A site made of an exposed strand and neighbouring helices poses a mixed chemical problem. The strand offers backbone groups that need hydrogen bond partners, while the helices present hydrocarbon and aromatic side chains among charged ones. A binder must cover the nonpolar surface without stranding a polar group. The target here is a RelE/ParE family toxin from a type II toxin-antitoxin system of Thalassolituus, and the binder is a 124-residue nanobody.

Target sequence: MRTLRFTNQAESDLTDIYEYGVRQFGVRAAESYMQMLGDKFAQMTELPELLPVFKGIESDYRKAVVQKHVICFRSGPDEVVVVRVIGRQTTEQL

Starting nanobody: QVQLQESGGGLVQAGGSLRLSCAASGREPSKYSMGWFRQAPGKEREFVATVSFKRPLIVYADFVKGRFTLSRDNAKNMVYLQMNSLKPEDTAVYYCGAGKNPSFPILPSVFEYWGQGTQVTVSS

This is the structural model for those sequences.
């Protein structure tokens, strides 16, 4: 079973998501949303290869979608590293 | 409600090792996510390593980079942090935390119970 590691930026991303959720929807809703993210993180450590690969600058990344966010991560034999958790893009990005 | 007691802190030279222990007692400790946070003077408490009760997922902060290993013994209601290759910047009070509802336990604010803390001092 792989362990999970967060970059500093991913930790900041998750903190921002939680604090925004608390402000906008309250603690219970924010915690429920964080549970959805946590469930996806667990799936990523089990079967990361089911998620699509994308080109990165120094190495390839995988992406997982959860509601309004995309989890950008890399996987290895012993760990999954979450690099970012970012808002889903609109249909156009210029 | 859960009570937490840390042990194993101390003074160690850079490059050395320590093993922190957290004993959990009270109502159903095995149903809590648990882990270690640390706080240096003048700084906010920061995530080190946690394990979720819902799944056997262990999560580490970036600065750990393989130096620390978290383990959990549910039969004894213990959580351990093996700390190797210690650096002066690891100097802090280390806290054991427990939270029933944190689906993703990296945020101190979602932890309901805390131990008193154990000092780790790493000398150069």
């Amino acid at each position: 079973m792989r362990t999970l590691r967060f970059t500093n930026q991913a930790e900041s991303d998750l903190t921002d998501i939680y604090e925004y959720g608390v402000r906008q929807f309250g603690v219970r809703a924010a915690e429920s949303y964080m549970q959805m993210l946590g469930d996806k993180f667990a799936q990523m450590t089990e079967l990361p290869e089911l998620l699509p690969v994308f080109k990165g600058i120094e190495s390839d990344y995988r992406k997982a979608v959860v509601q309004k966010h995309v989890i950008c991560f890399r996987s290895g034999p012993d760990e999954v590293v979450v690099v970012r958790v970012i808002g889903r893009q609109t249909t156009e990005q210029l | 409600q859960v009570q937490l007691q840390e042990s194993g802190g101390g003074l160690v030279q850079a490059g050395g090792s320590l093993r922190l222990s957290c004993a959990a007692s009270g109502r159903e400790p095995s149903k809590y996510s648990m882990g270690w946070f640390r706080q240096a003077p003048g700084k906010e408490r920061e995530f080190v390593a946690t394990v979720s009760f819902k799944r056997p997922l262990i999560v580490y902060a970036d600065f750990v980079k393989g130096r620390f290993t978290l383990s959990r013994d549910n039969a004894k209601n213990m959580v351990y942090l093996q700390m190797n290759s210690l650096k002066p910047e690891d100097t802090a009070v280390y806290y054991c935390g427990a939270g029933k509802n944190p689906s993703f336990p990296i945020l101190p604010s979602v932890f309901e119970y805390w131990g008193q803390g154990t000092q780790v001092t790493v000398s150069s």

All structures and outcomes below come from computer prediction, and none has been tested by experiment. Residues are numbered sequentially along each chain, not by an antibody scheme.

At the start, the nanobody's Ile58, in CDR2, and Tyr60 and Asp62, in the framework, form backbone hydrogen bonds with the target's Leu4 and Phe6. The binder's Leu57 lies where that strand meets a helix, and its CDR3 residues Phe104, Ile106, Leu107 and Val110 spread over the helical surface. Each step alters the parent, meaning the best design so far, and is judged against it.

The first step is Pro56Thr/Leu107Val, and the predicted result is a loss of binding. In CDR2, threonine remains at the fringe, grazing the target's Met1 as proline does, along with Ala42 and Thr45. In CDR3, Leu107 spans the target's Thr15 and Tyr18, whereas the shorter valine reaches only Tyr18. That reduced coverage is a plausible cause, although the two changes cannot be separated. The parent stays.

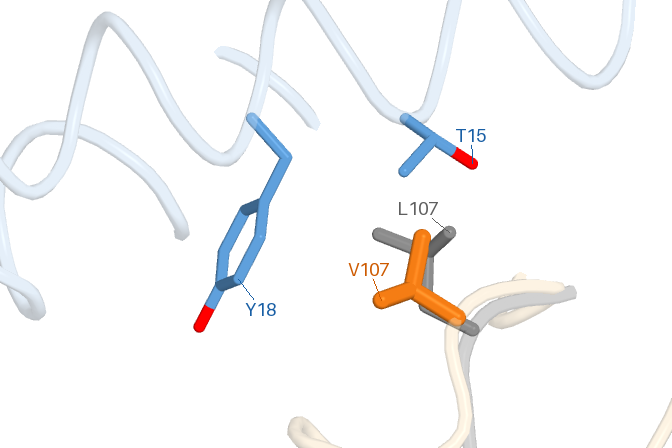
Leu107Val beside the target's Thr15 and Tyr18, with the old side chain gray, the new one orange and target residues blue. Throughout, dashed lines are the polar contacts of just the one model drawn; a bond that most other predictions lack is treated as absent in the text.

In the Pro56Gly variant, the modelled association is stronger than in the parent. Proline only brushes the target's Met1 and glycine has no persistent contact, so the contacts do not explain the gain. Removing the proline ring may free the CDR2 backbone to settle against the target. Gly56 is carried forward in the new parent.

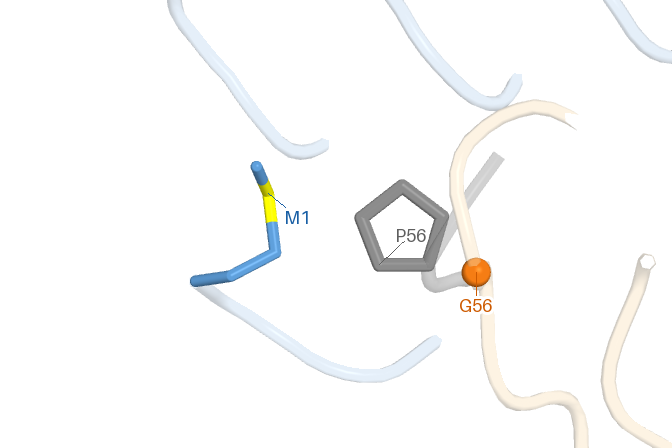
Pro56Gly near the target's Met1.

Leu57Trp/Leu107Arg amounts to a large loss in predicted binding. The parent's Leu57 nestles against the target's Leu4, Phe41 and Thr45, and Leu107 rests on Thr15 and Tyr18. The variant cannot be placed reliably on the target, so there are no new contacts to read. Tryptophan may be too bulky, or arginine too polar for a surface suited to leucine, and neither is kept.

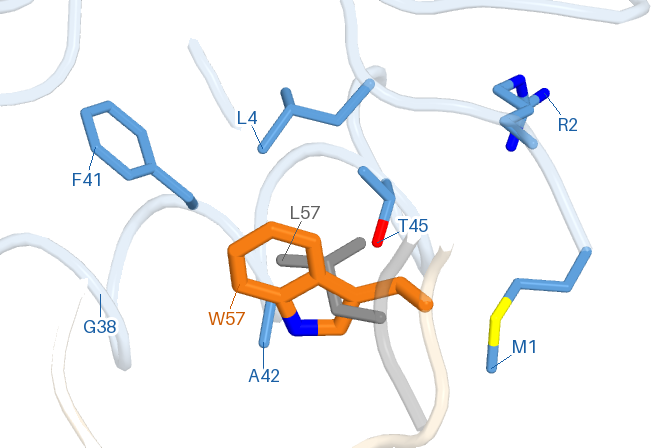
Leu57Trp among target residues including Leu4, Phe41, Ala42 and Thr45.

Carrying Asn101Leu/Ile106Leu, the nanobody is expected to bind far more weakly than the parent. In CDR3, Asn101 only skims the target's Gln35, while Ile106 fits against Phe6, Glu11 and Leu14. Again no trustworthy arrangement of the complex emerges. Moving the side-chain branch at 106 could spoil a close fit, but losing the polar group at 101 could also disturb the loop.

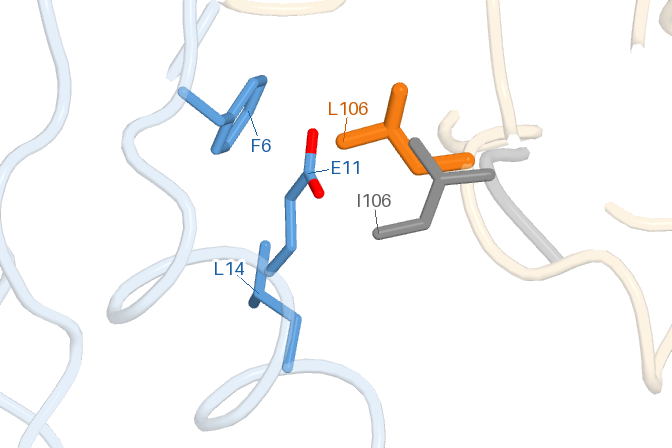
Ile106Leu with the target's Phe6, Glu11 and Leu14.

For Ile106Leu/Val110Leu, the prediction is a loss. Leucine at 106 holds none of isoleucine's contacts steadily, while leucine at 110 keeps the target's Tyr18 and extends to Glu31. The vacated surface around the target's Phe6 and Leu14 seems the likelier cause. Isomers of equal size need not fill the same space.

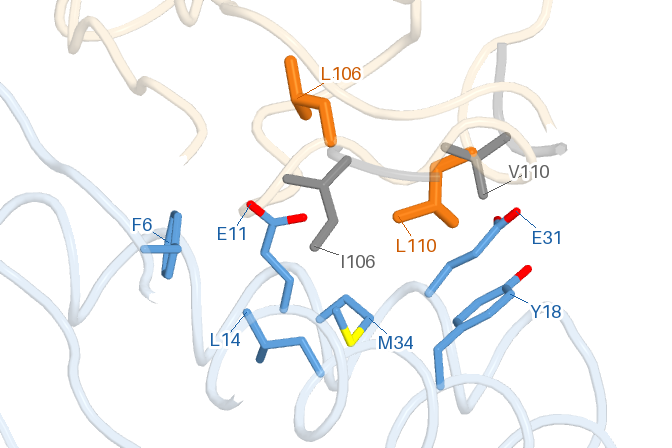
Ile106Leu/Val110Leu with the target's Phe6, Glu11, Leu14, Tyr18, Glu31 and Met34.

In the Ser103Asn/Val110Thr variant, computed binding is about as strong as in the parent. Ser103 in CDR3 lightly touches the target's Gln35, and asparagine adds only glancing contact with Gly38 and Asp39. Threonine, close to valine in shape, still lies against the target's Tyr18. Little changes at the interface, and the parent is retained.

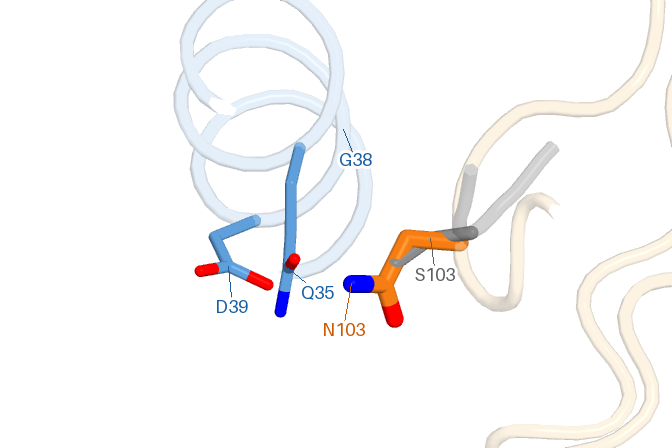
Ser103Asn near the target's Gln35, Gly38 and Asp39.

Val59Ala/Ser109Arg proves a large gain in predicted binding. In CDR2, Val59 touches the target's Leu4 and Phe6, and alanine keeps only Phe6. In CDR3, Ser109 just reaches the target's Tyr18, whereas arginine forms a salt bridge with Glu19. The binder's Phe47 also gains contact with the target's Phe6, and its Leu107 with Leu14. The smaller residue may allow closer seating while the charge pair secures the loop, but neither change can be credited alone. Both join Gly56 in the new parent.

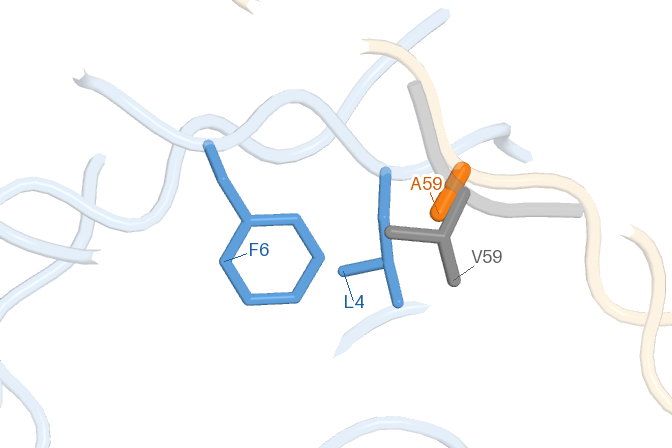
Val59Ala beside the target's Leu4 and Phe6.

Carrying Ala59Met/Phe104Leu, the nanobody is predicted to bind much like the parent. Methionine restores contact with the target's Leu4. Leucine at 104 keeps the target's Phe6, Leu14 and Phe41, and exchanges Gly38 for Met34. An aromatic ring thus appears dispensable in this pairing, though opposite effects could be cancelling. The parent stays.

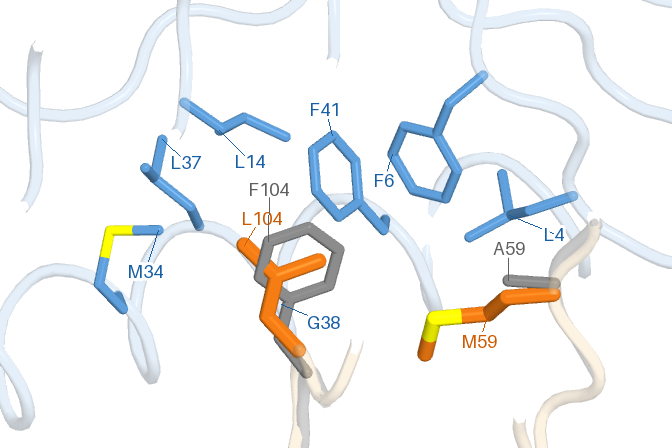
Phe104Leu/Ala59Met with target residues including Leu4, Phe6, Leu14, Met34, Gly38 and Phe41.

The computed verdict on Ala59Phe is a loss. The ring reaches the target's Leu4 as well as Phe6, but three other binder residues give up partners: Phe47 loses the target's Phe6, Leu57 loses Phe41, and Leu107 loses Thr15. A rigid, bulky group here probably props the surfaces apart, so that a local gain in contact is paid for elsewhere.

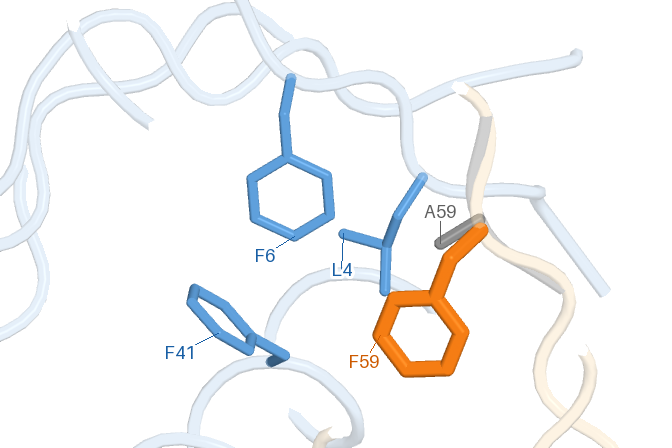
Ala59Phe with the target's Leu4, Phe6 and Phe41.

In the Leu107Ala variant, the predicted association is weaker than in the parent. Leucine covers the target's Leu14, Thr15 and Tyr18, and alanine has no lasting contact. The binder's Phe104 also loses the target's Gly38, and new contacts from Leu57 to the target's Met1 and from Ile106 to its Glu11 evidently do not compensate. This single change supports a need for nonpolar reach at 107, as the earlier valine suggested.

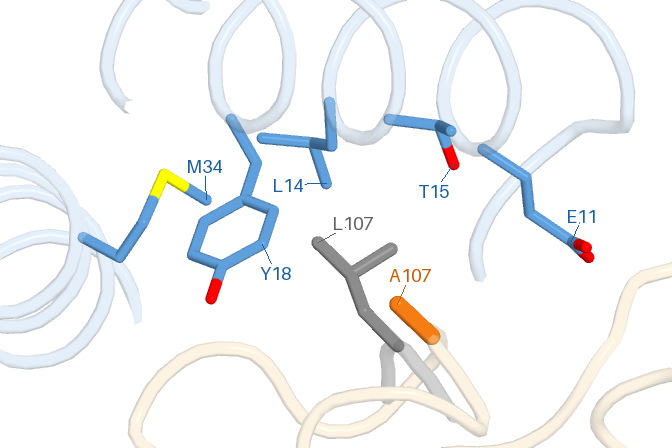
Leu107Ala with target residues including Leu14, Thr15 and Tyr18.

Ile106Asn comes out as a loss in modelled binding. Isoleucine lies against the target's Phe6 and Leu14, while asparagine only grazes Phe6. These hydrocarbon side chains offer an amide no good hydrogen bond partner. Together with the leucine variants, this suggests that position 106 depends on both nonpolar character and shape.

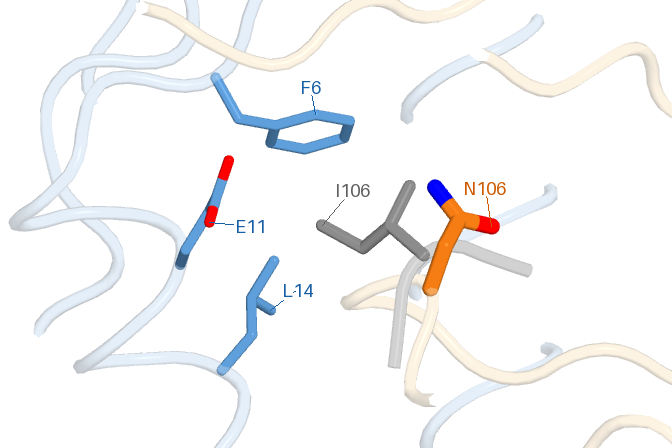
Ile106Asn with the target's Phe6, Glu11 and Leu14.

Carrying Ile58Val/Ser103Asn, the nanobody is expected to bind about as well as the parent. Valine loses the target's Thr3 but preserves the hydrogen bond with Leu4, which is made by the backbone. In this parent, Ser103 already contacts the target's Gln35 and Gly38 and hydrogen bonds to Asp39. Asparagine does the same and adds a bond to the Gln35 backbone, while the binder's Leu57 trades the target's Phe41 for Met1. The extra bond brings no net benefit, and neither change is kept.

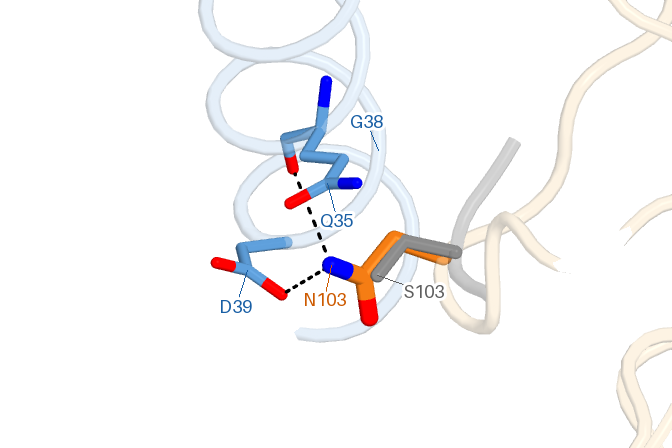
Ser103Asn with the target's Gln35, Gly38 and Asp39.

For Gly56Ala, the prediction is essentially no change. Both residues make only marginal contact with the target's Met1. Since a methyl group is tolerated, the earlier gain probably owes more to removing proline than to any property unique to glycine. Gly56 remains.

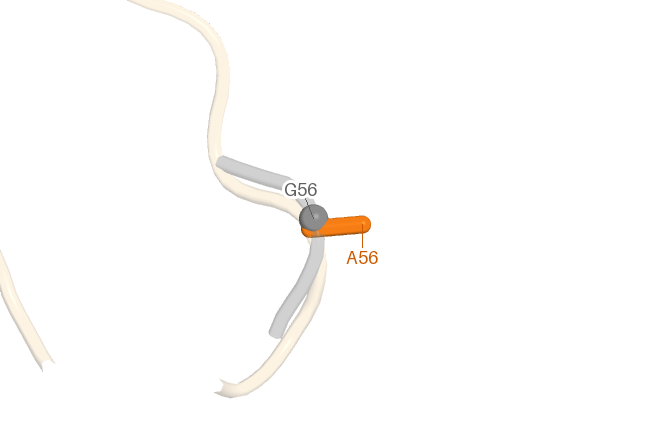
Gly56Ala, with no target residue near enough to be drawn.

In the Phe104Pro/Arg109Glu variant, computed binding is far weaker than in the parent. Proline keeps the target's Phe41 and picks up Met34, but abandons Phe6, Leu14 and Gly38. Glutamate replaces the salt bridge with a negative charge close to the target's Glu19. The binder's Ile106 gains the target's Glu11, to little apparent effect. Lost packing and charge repulsion are both credible causes, and their shares are unknown.

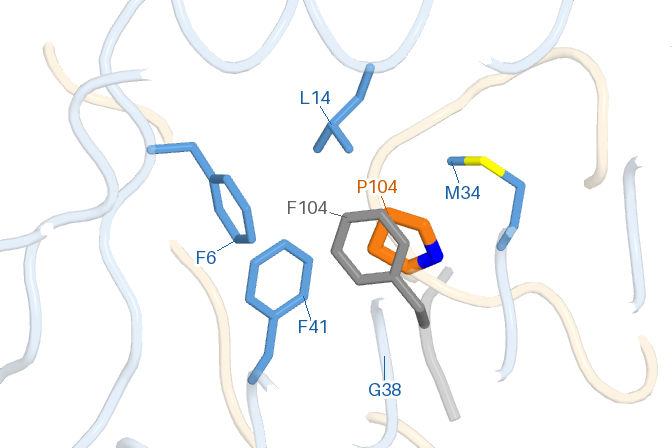
Phe104Pro with the target's Phe6, Leu14, Met34, Gly38 and Phe41.

Leu57Lys/Asn101Asp registers as a loss in predicted binding. Leu57 contacts the target's Leu4, Phe41, Ala42 and Thr45, and lysine exchanges all this for a hydrogen bond to Thr45. Position 101 stays peripheral, with asparagine skimming the target's Glu31, Met34 and Gln35 and aspartate only Gln35. Uncovering the nonpolar patch at 57 is the more likely explanation, though the new acid may contribute.

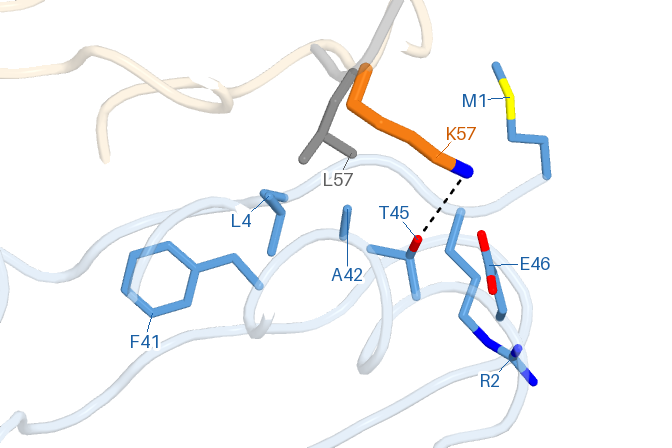
Leu57Lys among target residues including Leu4, Phe41, Ala42 and Thr45.

Carrying Arg55Asn, the nanobody has much the same predicted affinity as the parent. This CDR2 arginine, paired with the target's Asp39 in the starting design, now lies against Ala42 and forms a salt bridge with Glu46. Asparagine only brushes the target's Met1 and Ala42, and the binder's Leu57 slips off the target's Phe41. The bridge seems to add little, perhaps because water competes well for both charges. The parent stays.

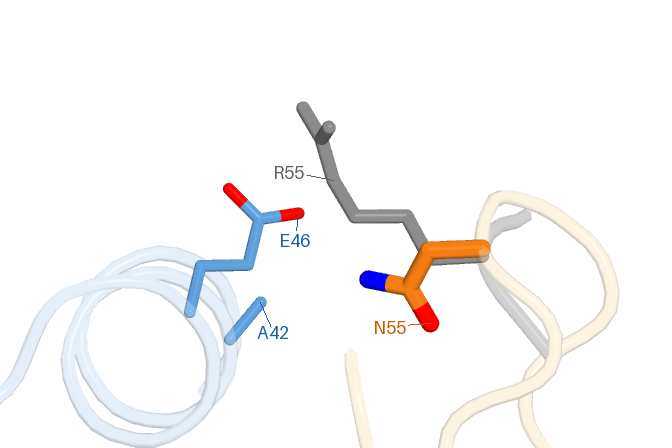
Arg55Asn near the target's Ala42 and Glu46.

The modelled result for Ala59Leu is a loss. Leucine adds the target's Leu4 to the Phe6 contact, but the binder's Leu57 loses the target's Phe41 and its Leu107 loses Leu14. As with phenylalanine, bulk seems to disturb the wider fit. Methionine may have escaped this because it is flexible and unbranched, or because Phe104Leu accompanied it.

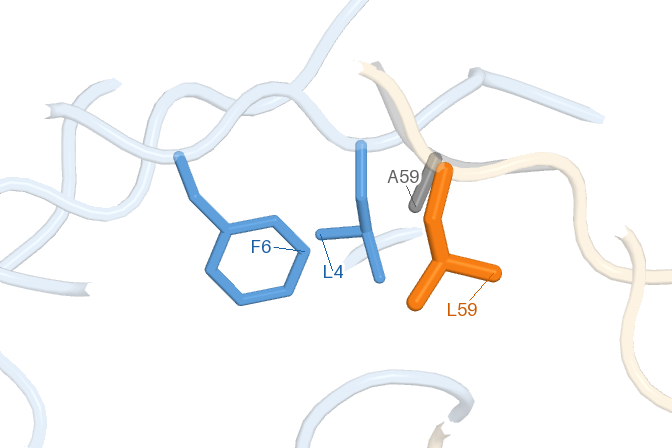
Ala59Leu beside the target's Leu4 and Phe6.

The best design overall is therefore Pro56Gly/Val59Ala/Ser109Arg. It is predicted to bind far better than the starting nanobody, with a confidently modelled interface.

Final nanobody: QVQLQESGGGLVQAGGSLRLSCAASGREPSKYSMGWFRQAPGKEREFVATVSFKRGLIAYADFVKGRFTLSRDNAKNMVYLQMNSLKPEDTAVYYCGAGKNPSFPILPRVFEYWGQGTQVTVSS

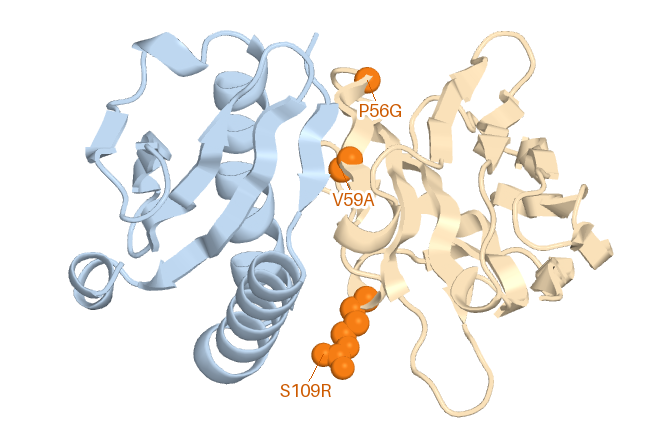
The final complex, with the target pale blue, the binder pale orange and side chains that differ from the start shown as orange spheres.

For this target, the predictions favor backbone pairing with its Leu4 and Phe6 through binder positions 58, 60 and 62, surrounded by closely fitted nonpolar side chains. Leucine suits position 57, over the target's Leu4 and Phe41. Position 104 takes phenylalanine, or possibly leucine, between the target's Phe6, Leu14 and Phe41. Isoleucine is preferred at 106, against the target's Phe6 and Leu14, and leucine at 107, across its Leu14, Thr15 and Tyr18. The best combination pairs a small residue at 59 with an arginine at 109 facing the target's Glu19, and has glycine at 56, where alanine serves as well. Positions 55, 103 and 110 appear to tolerate modest polar substitutions.

The predictions argue against proline at 56, leucine or phenylalanine at 59, a polar residue at 106 and a short one at 107. On the evidence of paired changes only, they also discourage tryptophan or lysine at 57, proline at 104, leucine at 106, arginine at 107 and an acid at 109. An added contact appears worthwhile only when the rest of the interface stays seated.